Side-chain replacements in a minibinder for a ChsH2 zinc ribbon protein

The target is a ChsH2 rubredoxin-like zinc ribbon domain-containing protein from Pseudomonadota.

Target sequence: MTPDLTTLQPLRPTLYRLAADGRSLDFLFAQCPQCRQLSFPANAPGCMHCGHAIDASAQVAKPGGGTLLEYVTLHVPMVPGLSAPSIAGDIRIAEQVVEEGVIGVADESLLAPGMALRAVAVPLPSGEHYGCHFVPADAQGAAA

Starting binder sequence: MKEITPEVVAEARRQLEEAGFPFDDETVRELLEYHFPPSPSGSSRLKIKLLVRYAAGLPFRLDR

Computed backbone of the complex, before any changes:
């Protein structure tokens, strides 16, 4: 049972926020006015692809998630609130943007390269914040 | 199943040295084996990337 996440704050408010469904995350990108590609994080000083200056008005929110590229199992916890063993991966979250993230599945057998993932909010041990895990996008179910 | 090869150790050592951690080959191999159990997924590139982040105390951007 996930508590009401709308009462919590995002751990990284410049990177993501709770989506309208109260469970998924939207990621905050900047769309470059010159090359039109998305940069992440949105508050970087310039476009990561062409270097053009970017200001706050270029911020766009997109549903978090993307394509799983690679993944590994970790013996040690590397993130707050994550027990070991855990799974971490590289996820293509936009056409030319790759981020590392925690994959919220119990076992690598549930994963394959190229798999679609979606970002979901997870409450953190502080009781005041939510973080981001990636989960299989086809793991539908009762989002409502 | 992917094993940690001498090529993986050499590349990990190179990236760790660039990040300010000039460990020798034996130390790098032990760190890789400690953090990453044998598994079928086996991405050597990602293992090296994560080891460098761990050594530097820099968690993932999304999770810091």
């Amino acid at each position: 049972m996930t508590p009401d996440l709308t009462t919590l704050q995002p751990l990284r408010p410049t990177l993501y926020r709770l989506a309208a469904d109260g469970r998924s995350l939207d990621f905050l990108f900047a769309q470059c006015p010159q090359c039109r590609q998305l940069s992440f994080p949105a508050n970087a000083p310039g476009c990561m692809h062409c270097g053009h200056a970017i200001d706050a008005s270029a911020q766009v929110a997109k549903p978090g998630g993307g394509t799983l590229l690679e993944y590994v199992t970790l013996h040690v916890p590397m993130v707050p609130g994550l027990s070991a063993p855990s799974i971490a991966g590289d996820i293509r979250i936009a056409e030319q943007v790759v981020e590392e993230g925690v994959i919220g599945v119990a076992d690598e057998s549930l994963l394959a390269p190229g798999m679609a993932l979606r970002a979901v909010a997870v409450p953190l041990p502080s009781g005041e914040h939510y973080g981001c895990h990636f989960v299989p996008a086809d793991a539908q179910g009762a989002a409502a | 199943m992917k094993e940690i090869t001498p090529e993986v150790v050499a590349e990990a050592r190179r990236q760790l040295e660039e990040a300010g951690f000039p460990f020798d080959d034996e130390t790098v191999r032990e760190l890789l084996e400690y953090h990453f159990p044998p598994s079928p997924s086996g991405s050597s590139r990602l293992k090296i990337k994560l080891l460098v982040r761990y050594a530097a105390g820099l968690p993932f951007r999304l999770d810091r």

Every structure and binding effect described here is a computational prediction, not a measurement.

1. Problem: With the starting binder as the baseline, what does replacing its loop residue Phe36 with Ser do? Solution: The replacement is computed to be neutral, so the baseline stays. The ring's contacts with target Val72 and Leu74 give way to a hydrogen bond with the target's Thr73 backbone. Binder Leu50, Tyr54 and Phe60 find new nonpolar contacts, which may compensate.

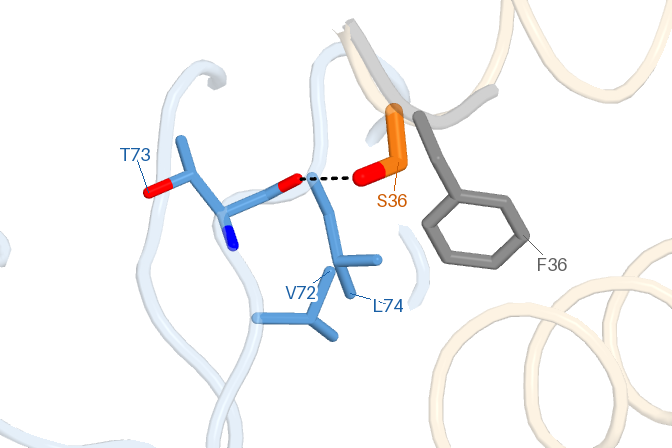
Phe36 to Ser beside target Val72, Thr73 and Leu74, with the old side chain gray, the new one orange and target residues blue, as in all close-ups. Each close-up shows one of several predicted models, with close polar atoms joined by dashes; the text goes by what most predictions agree on, which may be fewer bonds.

2. Problem: How does Lys49 to Leu, in the binder's third helix, fare? Solution: Predicted binding is essentially unchanged. Lysine forms salt bridges with target Asp90 and Glu100, whereas leucine only rests against Glu100. The charge pairing seems dispensable in this baseline.

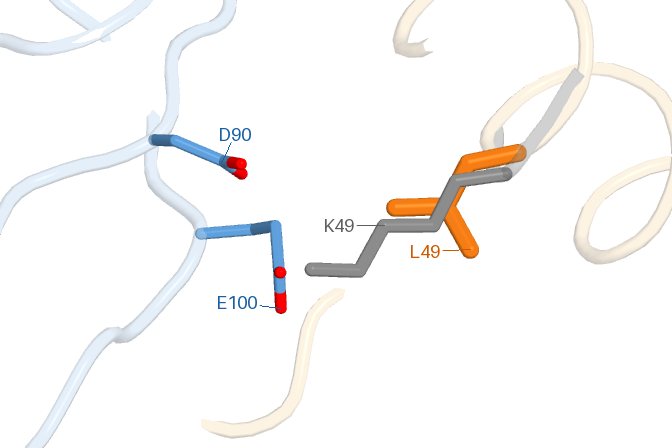
Lys49 to Leu, with target Asp90 and Glu100.

3. Problem: What about Phe60 to Arg, in the binder's C-terminal tail? Solution: This candidate is computed to be level with the baseline. Phenylalanine lies across target Ala88, Glu100, Gly101 and Val102, while arginine touches only Glu100, with no salt bridge. The ring may contribute less than its footprint suggests.

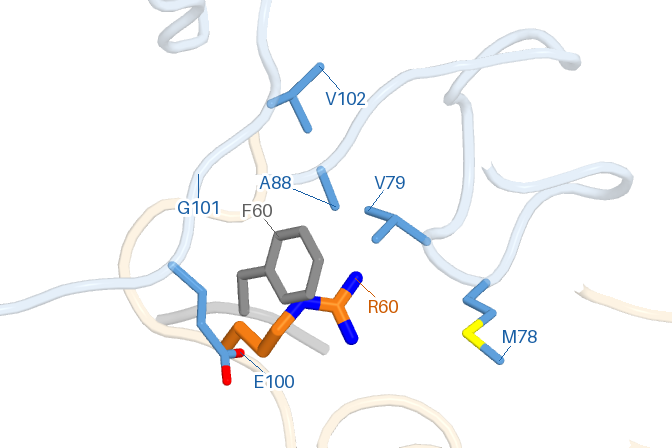
Phe60 to Arg near target Ala88, Glu100, Gly101 and Val102.

4. Problem: What comes of pairing Tyr34 to Trp, in the binder's second helix, with Arg53 to Tyr, in its third? Solution: Together they are computed to be neutral. Trp34 sits against target Val76 as the tyrosine does. At position 53, a hydrogen bond takes the place of the salt bridge to target Glu100, so the same partners stay engaged.

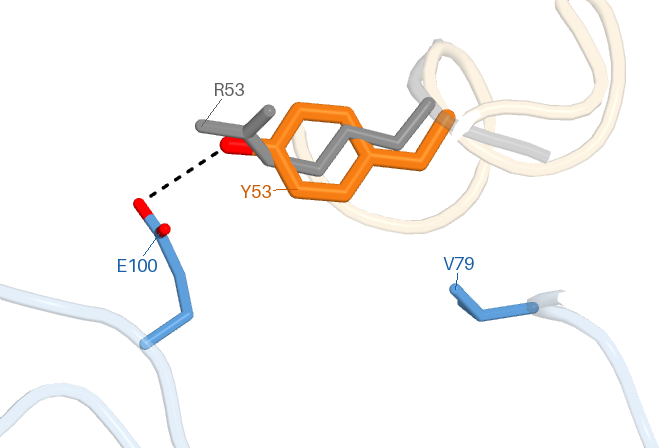
Arg53 to Tyr, with target Val79 and Glu100.

5. Problem: How does the binder's tail respond to Arg61 to Asn? Solution: No clear change in binding is predicted. The shorter side chain leaves target Leu15, Phe40 and Pro41, and trades a salt bridge with Glu99 for a hydrogen bond. The backbone hydrogen bond to target Arg12 survives, and these polar links may suffice.

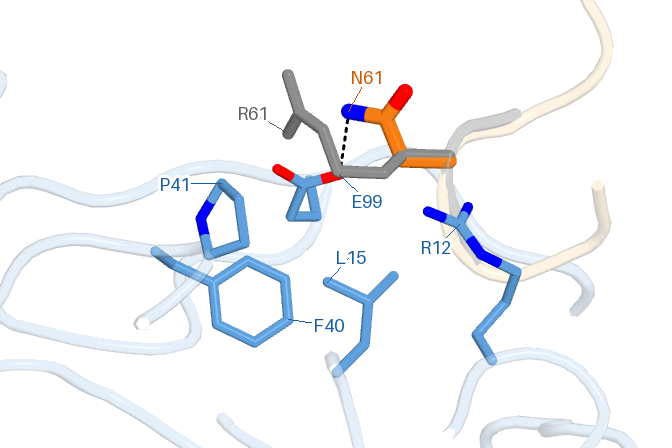
Arg61 to Asn among target Arg12, Leu15, Phe40, Pro41 and Glu99.

6. Problem: What happens with Phe60 to Asn in the binder's tail? Solution: The computed effect is again neutral. Asparagine leaves the patch around target Ala88 and Val102 for Val79, while binder Leu62 picks up Ala88. As with arginine, the tail seems able to adjust to losing this ring.

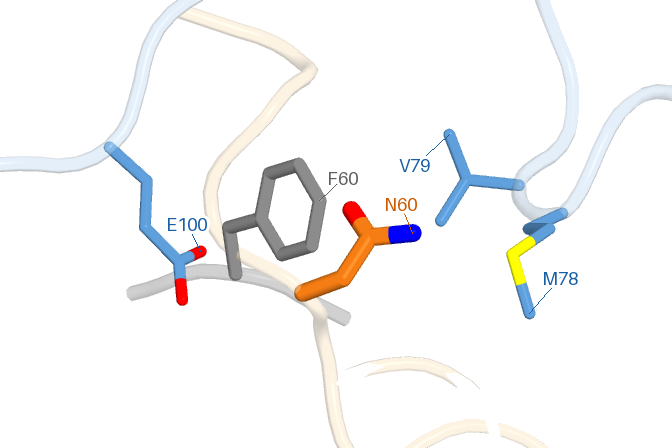
Phe60 to Asn, with the old binder laid onto the new pose, near target Met78, Val79 and Glu100.

7. Problem: What is the effect of Pro37 to Asp, in a binder loop, together with Arg45 to Lys, in the third helix? Solution: The pair is computed to make little difference. Proline leans on target Thr73 and His75, whereas aspartate hydrogen-bonds to His75 and pairs backbone to backbone with Thr73. Lys45 holds no lasting contact, giving up arginine's salt bridges to target Glu70 and Asp90. Gain and loss may cancel, and the baseline is still the starting binder.

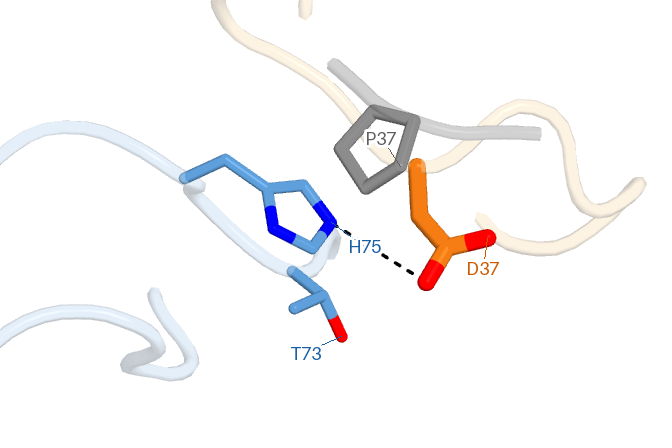
Pro37 to Asp, with target Thr73 and His75.

8. Problem: How does Leu50 to Ala, in the binder's third helix, turn out? Solution: It is computed to be unfavorable and is dropped. Leucine nestles against target Met78, and alanine plausibly lacks the reach. That remains a guess, because the candidate's position on the target cannot be modelled reliably.

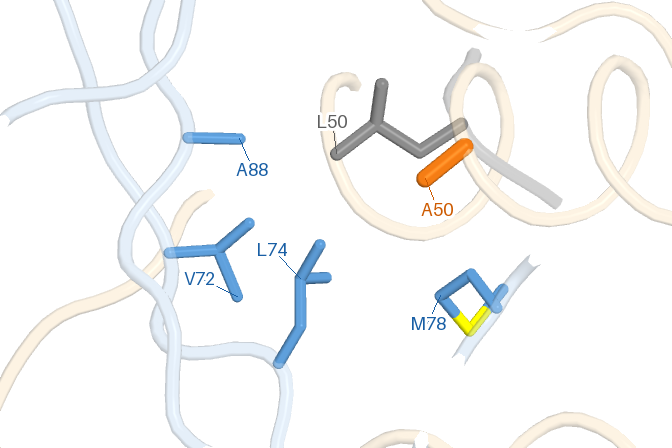
Leu50 to Ala near target Val72, Leu74, Met78 and Ala88.

9. Problem: And Lys47 to Ala, in the same binder helix? Solution: This replacement is computed to be strongly favorable and enters the baseline. Lysine presses against target Val72, which alanine only grazes. Elsewhere, binder Phe36 reaches target Met78, the Gly42 backbone hydrogen-bonds to target Glu108, and Ser43 pairs backbone to backbone with target Tyr71. Removing a long, charged side chain from a nonpolar surface may let the neighboring loop settle.

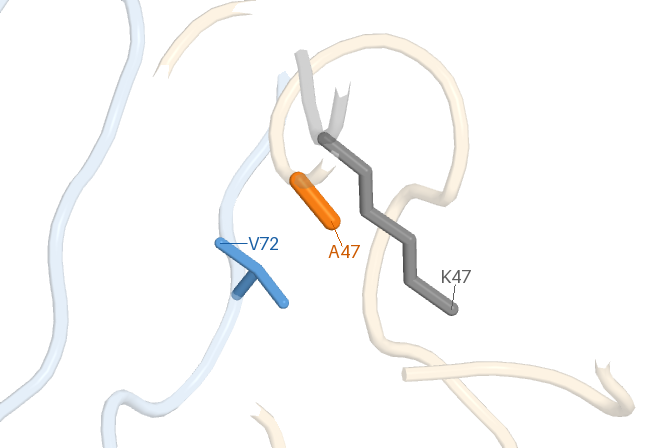
Lys47 to Ala beside target Val72.

10. Problem: What does Ser43 to Lys do in the loop before the binder's third helix? Solution: The computed effect is strongly unfavorable, and serine stays. Serine hydrogen-bonds to target Glu70 and the Tyr71 backbone. Lysine loses these bonds and merely brushes the strand, and binder Gly42 lets go of target Glu108. A close fit apparently matters more than offering Glu70 an opposite charge.

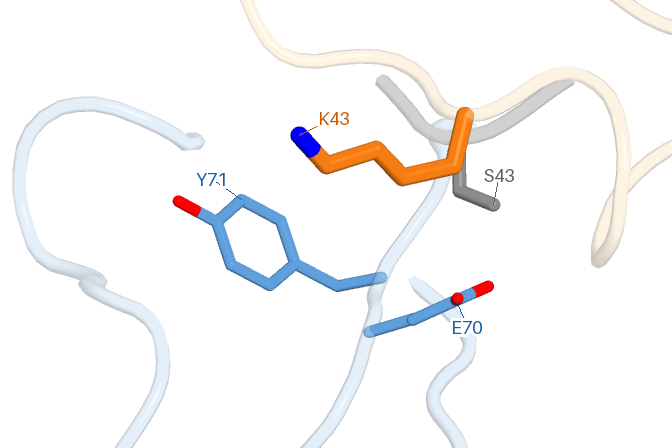
Ser43 to Lys, with target Glu70 and Tyr71.

11. Problem: What follows from Asp63 to Leu in the binder's tail? Solution: The candidate is computed to be favorable and becomes the baseline. Aspartate touches only target Val79, while leucine also covers Glu100, Gly101 and Val102, taking over ground from binder Phe60. Binder Leu62 gains target Phe27 and Glu99. A nonpolar side chain likely suits this patch better than an acid that would approach Glu100.

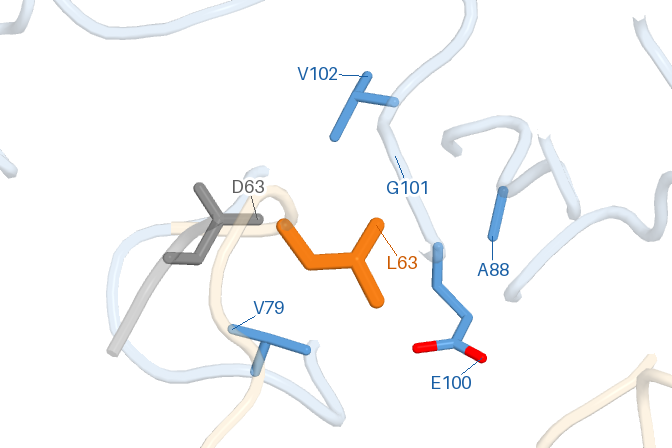
Asp63 to Leu, with the old binder laid onto the new pose, near target Val79, Glu100, Gly101 and Val102.

12. Problem: How do His35 to Phe, in the binder's second helix, and Leu63 to Phe, in its tail, fare together? Solution: The combination is computed to be favorable, and both join the baseline. Phe35 keeps histidine's contacts with target Val76 and Met78 and its backbone bond to His75. Phe63 adds target Leu74, Leu82 and Ala88 to leucine's contacts, and binder Arg64 gains hydrogen bonds to the backbones of target Pro80 and Cys132. Fuller nonpolar packing is a plausible cause, but neither replacement can be credited alone.

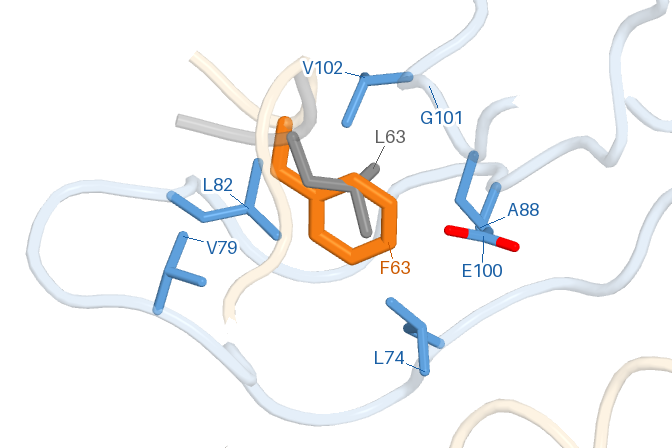
Leu63 to Phe among target Leu74, Val79, Leu82, Ala88 and Val102.

13. Problem: What happens next door in the binder, with Leu62 to Ala? Solution: It is computed to be strongly unfavorable, so the baseline stands. Leucine sits among target Tyr16, Phe27, Phe40, Glu99 and Phe134, a largely aromatic pocket. Alanine ends up by target Glu100 and Gly101, while binder Phe63 moves toward the vacated site. Leu62 appears to hold the tail in register.

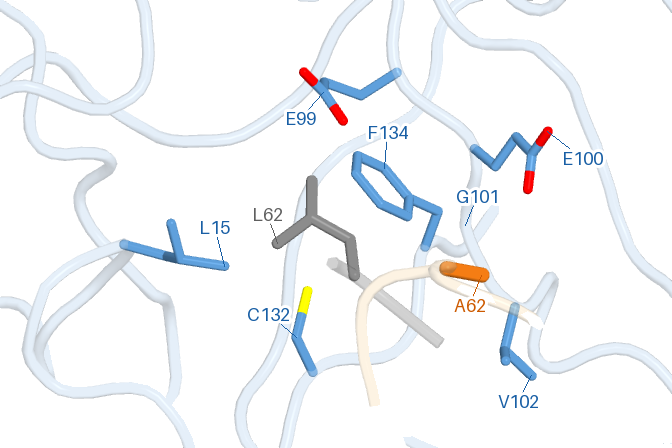
Leu62 to Ala near target Glu99, Glu100, Gly101 and Phe134.

14. Problem: What about Leu62 to Val at the same binder position? Solution: This too is computed to be unfavorable, though less severely, and leucine stays. Valine also leaves the aromatic pocket, lying against target Ala88, Glu100 and Gly101 as binder Phe63 shifts toward target Leu15 and Tyr16. Being nonpolar seems insufficient without leucine's length and shape.

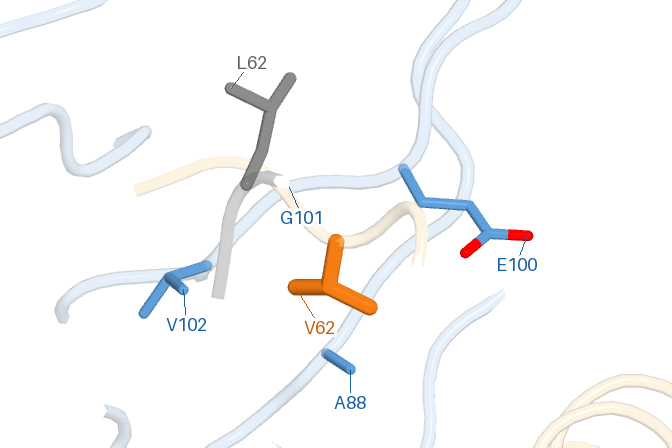
Leu62 to Val, with the old binder laid onto the new pose, near target Ala88, Glu100, Gly101 and Val102.

15. Problem: What does Lys49 to Arg do in the binder's third helix? Solution: The replacement is computed to be unfavorable and is not kept. Arginine retains the salt bridges to target Asp90 and Glu100, but binder Leu46 loses target Glu70 and Asp90, and Gly42 loses Glu108. Since leucine is tolerated here in the starting binder, the cost may come from arginine's bulk disturbing its neighbors.

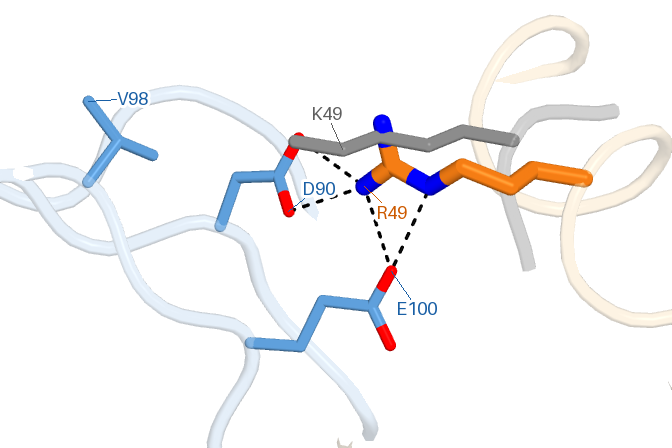
Lys49 to Arg, with target Asp90, Val98 and Glu100.

16. Problem: What results from Leu46 to Glu, in the binder's third helix, plus Arg64 to Lys, at its C-terminus? Solution: The pair is computed to be unfavorable and is set aside. Glu46 keeps most of leucine's contacts but brings negative charge close to target Asp90 and Glu100. Lys64 preserves much of arginine's network, yet loses target Leu124 and the backbone bond to Cys132. Repulsion, the lost contacts or both could be responsible.

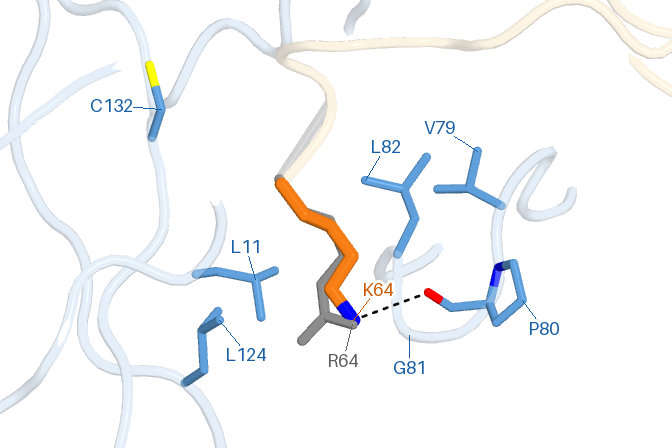
Arg64 to Lys among target Leu11, Val79, Pro80, Gly81, Leu124 and Cys132.

17. Problem: How does Gly42 to Ser play out in the binder's central loop? Solution: The computed effect is unfavorable, so glycine remains. Glycine hydrogen-bonds to target Glu108 through its backbone, while serine also bonds to Glu108 and adds contact with Val72. The contacts do not explain the decline, though the loop may need glycine's backbone freedom.

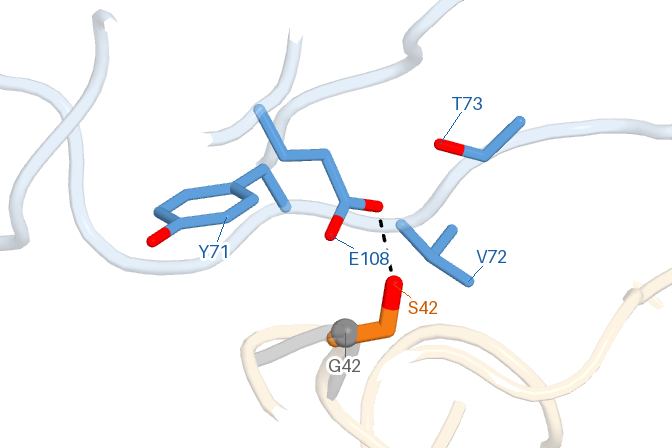
Gly42 to Ser near target Tyr71, Val72, Thr73 and Glu108.

18. Problem: What does Phe36 to Leu do, earlier in that binder loop? Solution: It is computed to be strongly unfavorable, and the baseline holds. The ring spans target Val72, Leu74 and Met78, but leucine reaches only Leu74, and binder Pro37 slips off target Thr73. Serine is tolerated here in the starting binder, so size alone is an incomplete explanation. Leucine lacks serine's compensating hydrogen bond, and the ring may matter more now that it reaches Met78.

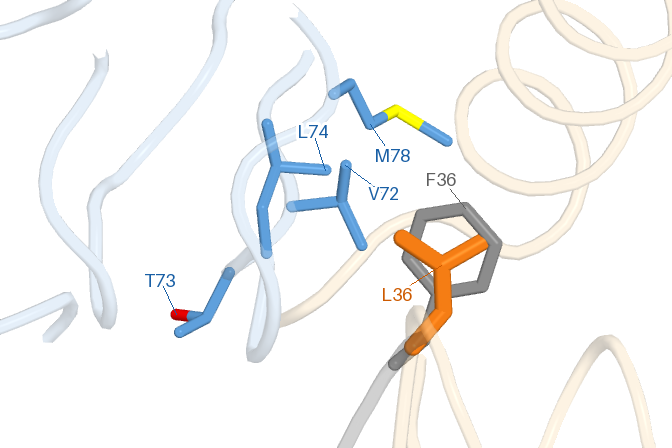
Phe36 to Leu, with target Val72, Thr73, Leu74 and Met78.

The best design is candidate 12, carrying His35 to Phe, Lys47 to Ala and Asp63 to Phe, the last by way of leucine. It is predicted to bind far better than the starting binder, with a confidently modelled interface.

Final binder sequence: MKEITPEVVAEARRQLEEAGFPFDDETVRELLEYFFPPSPSGSSRLAIKLLVRYAAGLPFRLFR

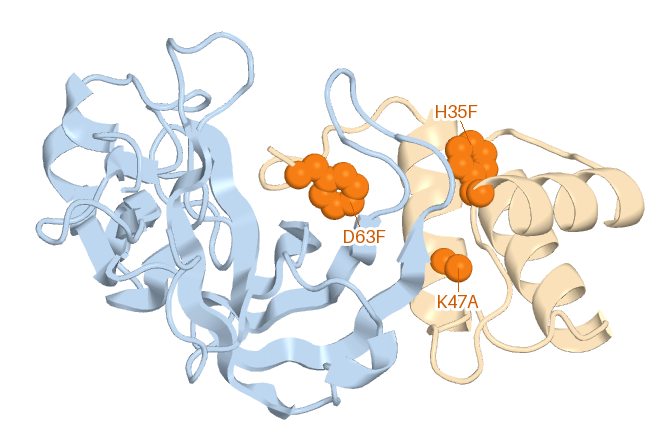
The final complex, with the target pale blue, the binder pale orange and side chains that differ from the start as orange spheres.

What does this target want from a binder? The predictions favor well-fitted nonpolar anchors. Binder Leu62 fills the aromatic pocket around target Tyr16, Phe27, Phe40 and Phe134, and Phe36 and probably Leu50 cover the surface around target Met78. Position 63 prefers a large nonpolar side chain to aspartate, with phenylalanine in the best design, where it comes together with Phe35.

Near the target's strand from Glu70 to Val72, the predictions favor small binder residues: Gly42 and Ser43 for the loop's hydrogen bonds, and Ala47 in place of lysine. Beside the target's acidic Asp90 and Glu100, binder Lys49 fares better than arginine, and Leu46 is best kept along with Arg64, although those two are only tested together. Binder positions 34, 37, 45, 53, 60 and 61 look more forgiving, at least in the starting design.

The predictions argue against shrinking Leu50 or Leu62, putting leucine at 36, enlarging residues 42 or 43 and, more tentatively, placing an acid at 46.